# Side-chain requirements of a minibinder for a Ysc84 domain protein

The site considered here asks one binder to satisfy two kinds of chemistry. A target helix mixes acidic and aliphatic side chains, while the neighbouring strands present aromatic rings and glycine-rich stretches of exposed backbone. The target is a Ysc84 actin-binding domain-containing protein from Caulobacter sp. Root655, possibly a single domain of it, and the starting design is a 69-residue minibinder with two helices.

Target: MEGKLPDEKIDRAVKTMESWATSWPCDGEIGAVFFTATVNLHATVNGVPLKFFGNAGGIFGLGGDKIGGVLFSDNILALFFNTKTFEYHGFPHYTGVVFFDDDFNVLGHFEGDGIGLAGGLGGGLGGWNWDG

Starting design: MSRRFRRFMRLSRRFRRLVFIFARLILRFYEDGEDLEDFIEEALELYEEMAELLEEMLELMEEEEEEEQ

Predicted starting complex, target first:
Amino acid sequence: MEGKLPDEKIDRAVKTMESWATSWPCDGEIGAVFFTATVNLHATVNGVPLKFFGNAGGIFGLGGDKIGGVLFSDNILALFFNTKTFEYHGFPHYTGVVFFDDDFNVLGHFEGDGIGLAGGLGGGLGGWNWDG
Amino acid sequence: MSRRFRRFMRLSRRFRRLVFIFARLILRFYEDGEDLEDFIEEALELYEEMAELLEEMLELMEEEEEEEQ
């Protein structure tokens, strides 16, 4: 497991996320019940409507809400075709989602509004699809 | 660059690093079958540390805005 996310790869991923400048408005809906959560995100990228859906396991509060934010990626095609897993972290005033491929390379991330009582940490399977 | 900006950037990097450390914890839980109680305890510790970092980062942003006035 640590072989897929060794410290060196984590350091590179953090540096990569700091460098991403290409972004799009993105909104979503989060729903959580203690140990599970659903994550829905919607973004229109260059006129193309995209939808992310993922199921997370982890530790969460109870509830749900709509959130607004920004989707970041300097390689939107890789994000669309290669996203397989994700990490979710929600706090009362800030929510983030990180998208990964099969080798846990970072493909993009979402940063948005807080999620109140539905906050927590989780991760699971998910993907991006055309929403047309 | 101000002292507050450099501190904010250090906190931001640490926060993002914790995001990936948690992703690694999730992998251990799902693939290695880690005990649920151990997973919950580790995840809560990570959440608390991340929340503290986020609060400090927000405070630094507010202080920087006040100086611009």

Every structure and outcome below is a computed prediction, with no laboratory measurement behind it. Each variant is made from, and compared with, the baseline, meaning the best design up to that point. Substitutions always refer to the binder.

## 1. R24Y

Binder Arg24, on the first helix, forms a salt bridge with target Asp7, hydrogen-bonds to the Leu5 backbone and touches Glu2 and Leu5. Checked in silico, R24Y looks like a severe downgrade and is dropped. No reliable binding mode emerges. Tyrosine cannot pair charges with aspartate, which suggests that this polar anchor matters.

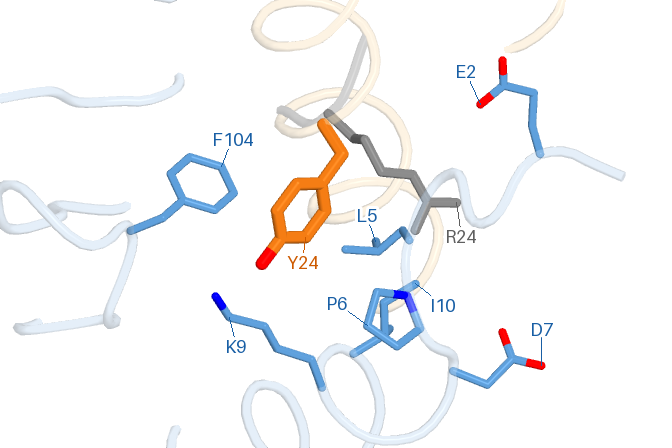
R24Y near target Leu5 and Asp7, with the old side chain gray, the new one orange and target residues blue. Each close-up shows one of several predicted models, with close polar atoms joined by dashes; some don't hold up in repeat predictions, and the text doesn't count them.

## 2. F20M/R28Q/L36R/A51S

Binder Phe20 occupies a hydrophobic patch formed by target Ile10, Ala13, Val14, Met17, Val98, Phe100 and Val106. Arg28 touches target Met1, Ala51 meets target Phe91, and Leu36 has no lasting partner. The combination appears to improve predicted binding and becomes the baseline.

Met20 keeps the patch except for Val14 and Val98, Ser51 stays against Phe91, Gln28 grazes target Glu2, and Arg36 remains free. Binder Arg24 also gains target Ile10. Flexible methionine may fit more easily than a ring, but no substitution can be credited alone.

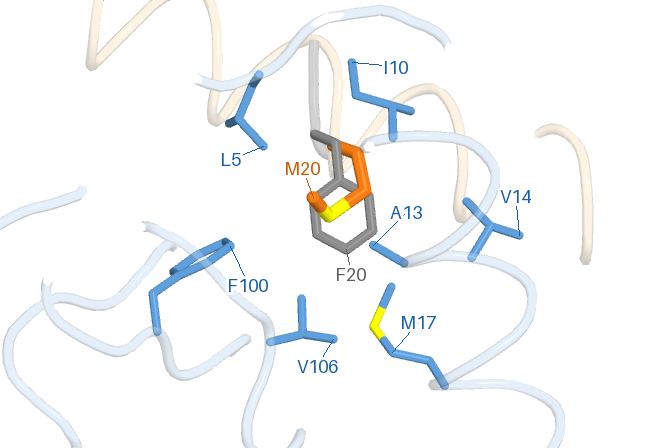
F20M among target Ile10, Ala13, Met17, Phe100 and Val106.

## 3. M20L/I40V/L44E/L58A

Binder Met20 fills the hydrophobic patch. On the second helix, Ile40 and Leu44 touch target Ile59, and Leu58 touches target His93. The variant probably makes no difference to predicted binding, so the baseline stands. Leu20 keeps the patch apart from Val106, Val40 and Glu44 still reach Ile59, and Ala58 lets go of His93. These second-helix contacts seem tolerant.

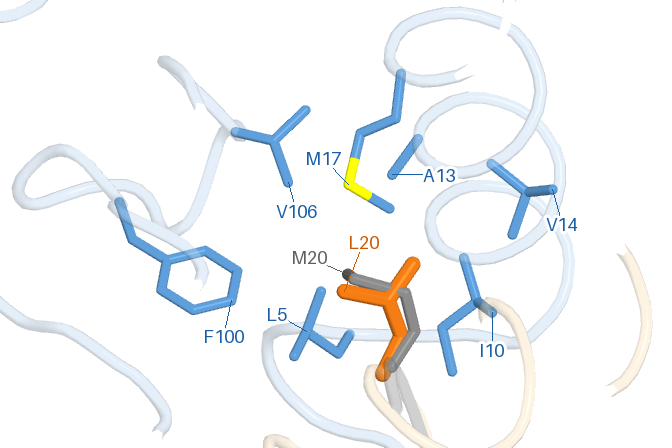
M20L beside target Ile10, Met17, Phe100 and Val106.

## 4. F22A

Binder Phe22, on the first helix, lies against target Glu87, Leu121 and Gly122. The computed verdict on F22A is better, and it joins the baseline. Ala22 retains only Leu121, but binder Ala23 now reaches target Glu87 and binder Tyr47 rests against target Gly90. Removing the ring plausibly lets both helices settle closer to the strands.

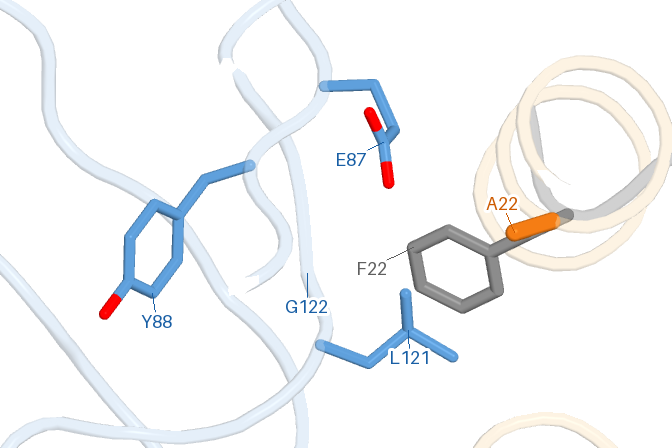
F22A facing target Glu87, Leu121 and Gly122.

## 5. R17S/L27A/Y47P/S51G

Binder Arg17 forms salt bridges with target Asp7 and Asp11, and Leu27 touches target Lys4 and Phe104. Tyr47 hydrogen-bonds to the target Gly90 backbone amid Phe91, Gly120 and Leu121, while Ser51 adjoins Phe91. These changes sharply decrease predicted affinity and are discarded. No dependable complex is found. The salt bridges and ring are removed, and proline and glycine probably destabilize the second helix.

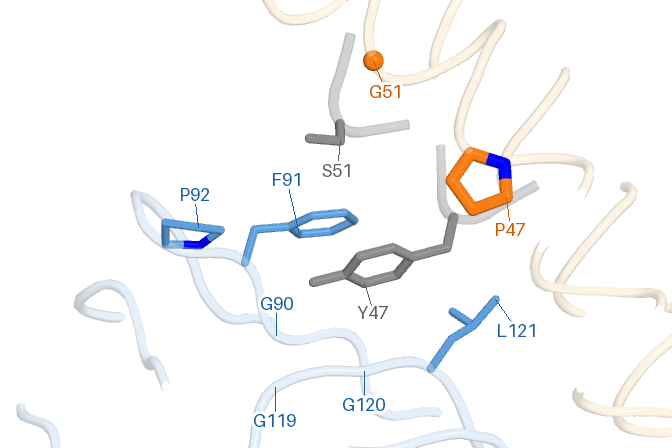
Y47P and S51G near target Gly90, Phe91 and Leu121, with the variant laid onto the earlier design's pose.

## 6. F15T/R16H/L27E/Y47E

Binder Phe15 sits among target His89, Phe91 and Tyr94. Arg16 pairs with target Glu111 and lies over Val14 and Met17, while Leu27 covers target Phe104 and Tyr47 the strand around Gly90. In silico, this looks like a major downgrade, and the baseline is retained. The binder cannot be placed reliably, plausibly because polar or acidic groups now face nonpolar surfaces and a salt bridge is weakened.

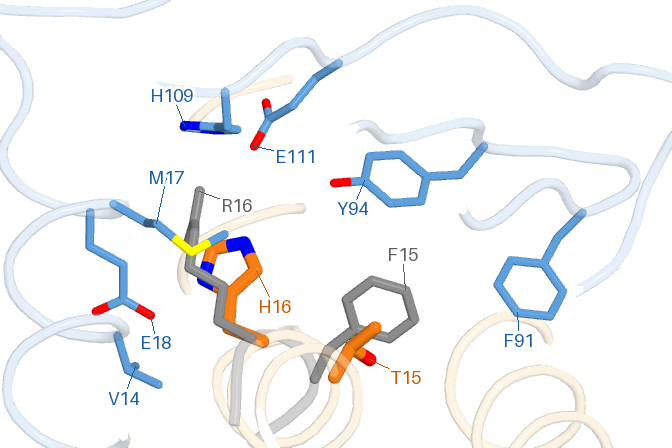
R16H and F15T near target Met17, Phe91, Tyr94 and Glu111.

## 7. L27I

Binder Leu27, late in the first helix, touches target Lys4 and Phe104. L27I appears to have no effect on predicted binding and is not adopted. Ile27 keeps both partners and adds target Leu5, as does binder Met20. Either aliphatic isomer seems adequate here.

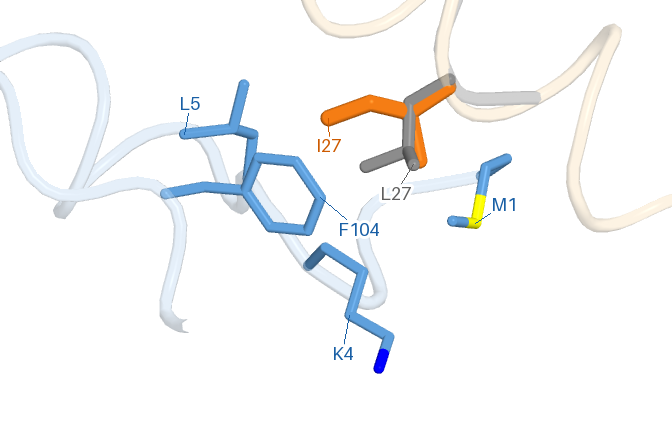
L27I beside target Lys4, Leu5 and Phe104.

## 8. Y30F

Binder Tyr30 hydrogen-bonds to the backbone of target Gly57 and Gly123. Y30F probably makes no difference to modelled binding, and tyrosine stays. Phe30 loses the bonds but rests against Gly57. The hydroxyl may gain little by exchanging water for backbone partners, or ring contact may compensate.

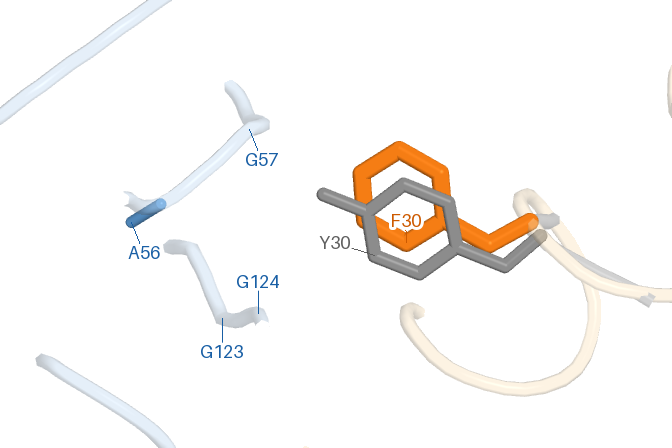
Y30F next to target Gly57 and Gly123.

## 9. R17K/A22I/R24F/I40W

Binder Arg17 and Arg24 both pair with target Asp7, Arg17 also with Asp11. Ala22 touches target Leu121, and Ile40 target Phe35 and Ile59. The computed call is far worse, leaving the baseline unchanged.

Lys17 touches target Ile10 without forming salt bridges, and Phe24 exchanges its polar bonds for contact with target Lys4, Leu5 and Phe104. Ile22 keeps Leu121, Trp40 meets target Gly58 and Ile59, and binder Glu31 loses target Lys4. The broken charge pairs are a likely cause, although added bulk may contribute.

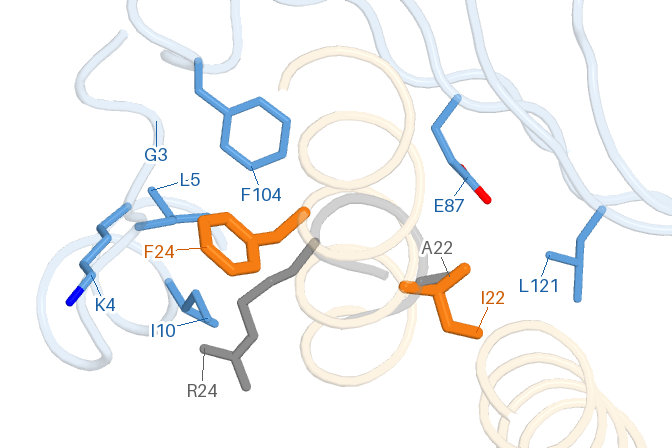
R24F and A22I near target Leu5, Phe104, Glu87 and Leu121.

## 10. M20F/A22F/R36L/S51A

Binder Met20 occupies the hydrophobic patch, Ala22 and Ser51 touch target Leu121 and Phe91 respectively, and Arg36 is free. Restoring their starting residues greatly decreases predicted affinity, so the reversions are not kept.

Both phenylalanines regain their original contacts, while Leu36 and Ala51 change none. However, binder Arg16 loses target Met17, Arg24 loses target Ile10, and Tyr30 loses its bond to target Gly123. The rings may hold the helix away, consistent with the isolated F22A result. The starting design differs from this variant only at position 28, so Gln28 alone seems unlikely to explain the earlier gains.

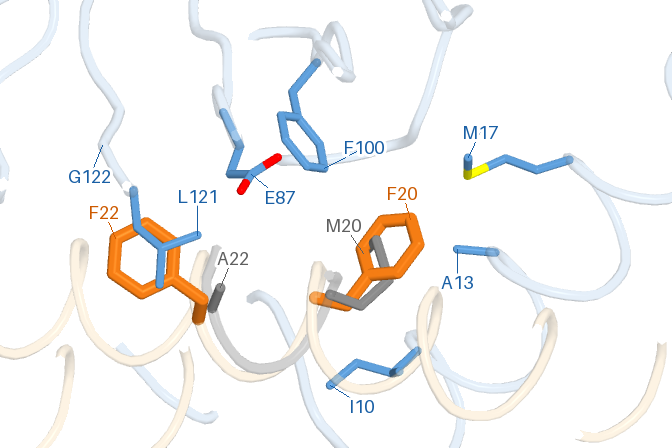
M20F and A22F against target Ile10, Met17, Phe100, Glu87 and Leu121.

## 11. F15M/R16I/S51Y/E55G

Binder Phe15 engages the target's aromatic cluster, Arg16 pairs with target Glu111, Ser51 adjoins target Phe91, and Glu55 grazes target His93. Checked in silico, the variant looks like a large downgrade and is set aside. Of the cluster, Met15 keeps only Phe91, while Ile16 retains target Val14 and Met17 without the salt bridge. Tyr51 adds target Pro92, and Gly55 makes no contact. The lost ring and charge probably outweigh that addition.

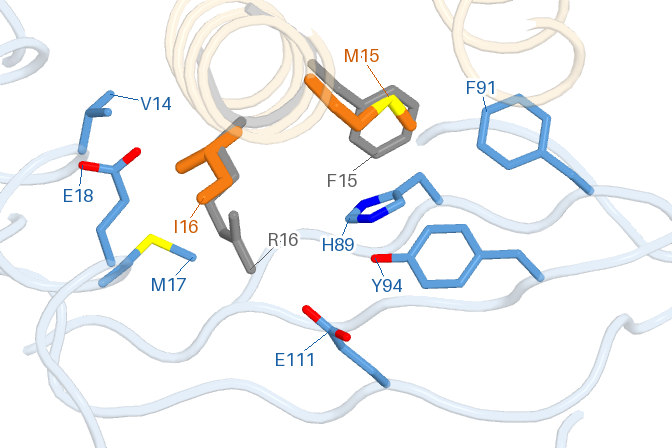
R16I and F15M near target Glu111, His89, Phe91 and Tyr94.

## 12. M20L/L27I/L46P/Y47R

Binder Met20 sits in the hydrophobic patch and Leu27 by target Phe104. Leu46 and Tyr47 both touch target Leu121, with Tyr47 bonded to the Gly90 backbone. The variant appears to impair predicted binding and is not retained.

Leu20 and Ile27 keep most contacts, and Arg47 bonds to target Gly90 and Gly120. Pro46 disengages, while binder Ala43 and Met50 lose target Ile59 and His89 respectively. Since M20L and L27I were tolerated earlier, a proline-distorted helix or the missing ring is the likelier cause.

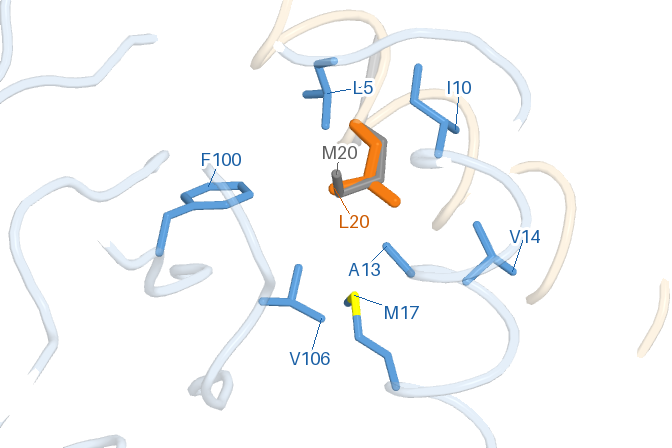
M20L among target Ile10, Val14, Met17 and Phe100.

## 13. R24Y/F39R/Y47W/L58Y

Binder Arg24 anchors to target Asp7 and Leu5, while Phe39, Tyr47 and Leu58 meet target Gly58, Gly90 and His93 respectively. The combination probably impairs modelled binding severely and is dropped.

Tyr24 touches target Leu5 and Phe104 without polar bonds, Arg39 disengages, and binder Glu31 loses target Lys4. Trp47 preserves the Gly90 hydrogen bond, and Tyr58 adds one to the His93 backbone. R24Y was very damaging alone and could suffice as the explanation.

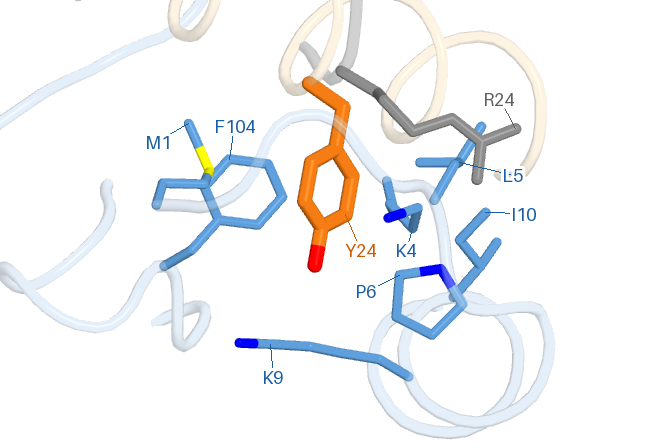
R24Y near target Lys4, Leu5 and Phe104.

## 14. E34L

Binder Glu34 lies in the loop between the helices, with no persistent target partner. The computed call on E34L is no difference, and the baseline stands. Leu34 is equally unengaged, which probably explains the result.

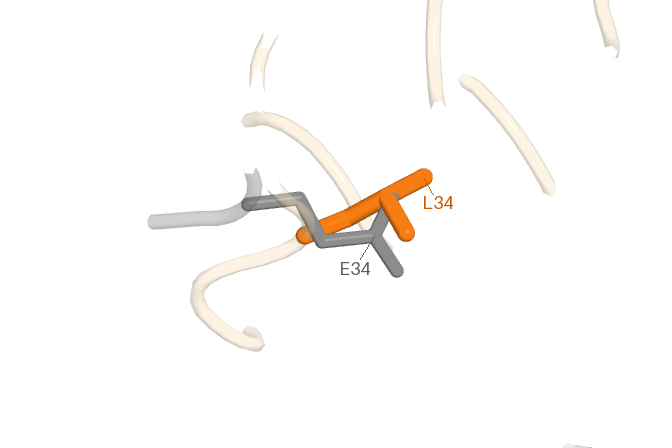
E34L, with no target residue close enough to be drawn.

## 15. R17Y/Q28K/L46F/L54V

Binder Arg17 bridges target Asp7 and Asp11. Gln28 touches target Met1, Leu46 target Leu121, and Leu54 target Phe91 and Tyr94. These substitutions strongly decrease predicted affinity and are discarded. No trustworthy arrangement results. Losing Arg17 is a recurring suspect, though the other changes cannot be excluded.

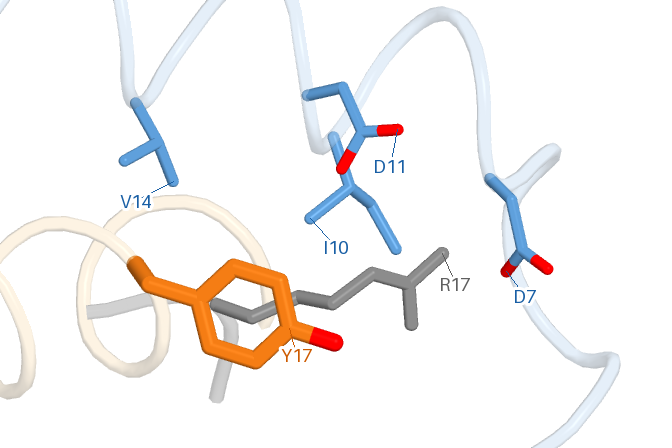
R17Y by target Asp7, Ile10, Asp11 and Val14.

## 16. F15L/I26V/I40V/L44A

Binder Phe15 contacts the aromatic cluster, Ile26 lies on target Gly122 and Gly123, and Ile40 and Leu44 cover target Ile59. In silico, the variant looks like a downgrade and is not adopted.

Leu15 only brushes target Tyr94, Val40 keeps Ile59, and Ala44 scarcely reaches it. Val26 adds target Glu87 and Leu121, but binder Arg17 loses target Asp7 and Tyr30 loses its hydrogen bonds. Since positions 40 and 44 tolerated earlier changes, the missing ring at 15 is a plausible cause.

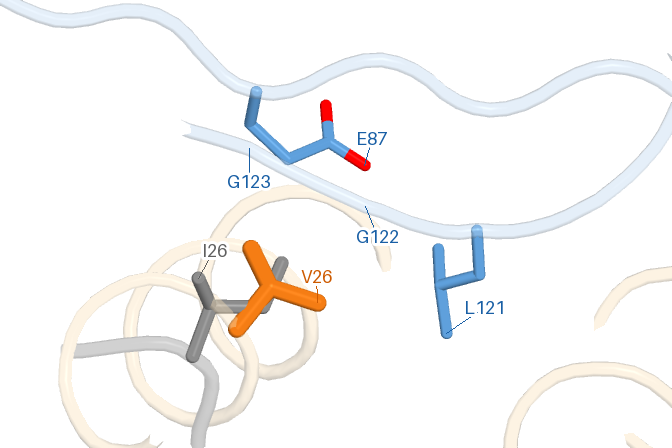
I26V beside target Glu87, Leu121, Gly122 and Gly123.

## 17. I21T/A43F/M50Q/L54I

Binder Ile21 grazes target Ile10, and Ala43 touches target Ile59. Met50 lies among target His89, Phe91 and Leu121, with Leu54 against Phe91 and Tyr94. The variant appears to impair predicted binding greatly and is not kept. No credible complex is obtained. Phe43 may crowd Ile59, and Gln50 brings an amide to a largely nonpolar surface, but their effects cannot be separated.

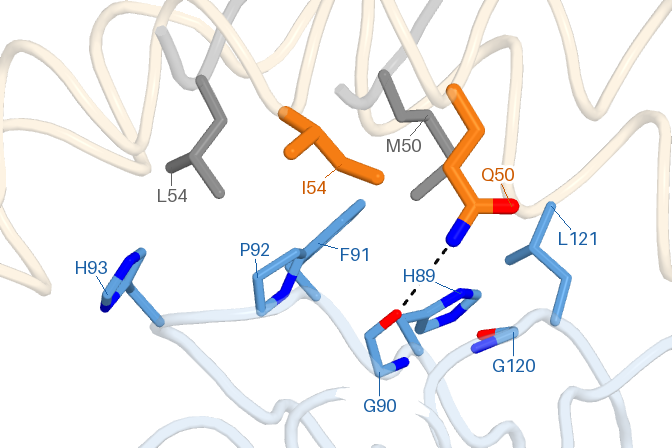
M50Q and L54I near target His89, Phe91 and Leu121.

## What the predictions favor

The best design is variant 4, carrying F20M/F22A/R28Q/L36R/A51S. Its interface is modelled with confidence, and its predicted binding is far better than that of the starting design.

Final design: MSRRFRRFMRLSRRFRRLVMIAARLILQFYEDGEDREDFIEEALELYEEMSELLEEMLELMEEEEEEEQ

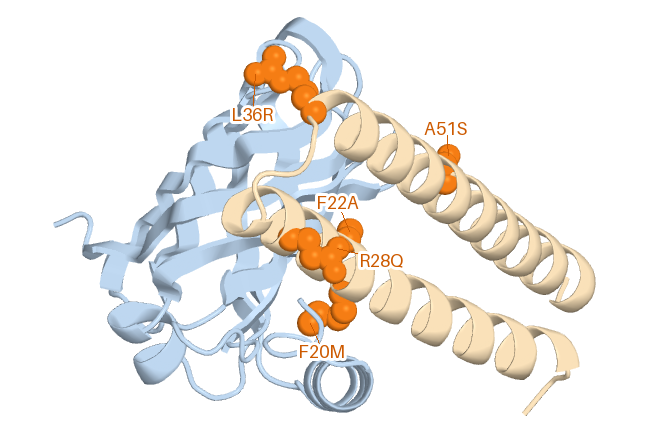
The final complex, with the target pale blue, the binder pale orange and side chains that differ from the start as orange spheres.

Along the acidic target helix, the predictions favor arginine at binder position 24 for Asp7, at 17 for Asp7 and Asp11, and at 16 for Glu111 on a nearby strand. Only position 24 is tested alone, but every variant replacing one of these fares far worse. Binder position 20 suits methionine or leucine in the adjoining hydrophobic patch, and position 27 suits leucine or isoleucine.

Against the target strands, the predictions favor binder Phe15 at the aromatic cluster, Tyr47 at the Gly90 backbone, and nonpolar Met50 and Leu54 around Phe91, although all this evidence comes from combined substitutions. Binder position 22 is best small, as alanine provides the only isolated gain. Loop position 34 and the Tyr30 hydroxyl matter little, and positions 40, 44 and 58 allow some variation.

The predictions argue against trading charge pairs for aromatic contact, adding bulk at position 22, or placing proline in the second helix. On this surface, a close and chemically matched fit appears to count for more than additional contacts.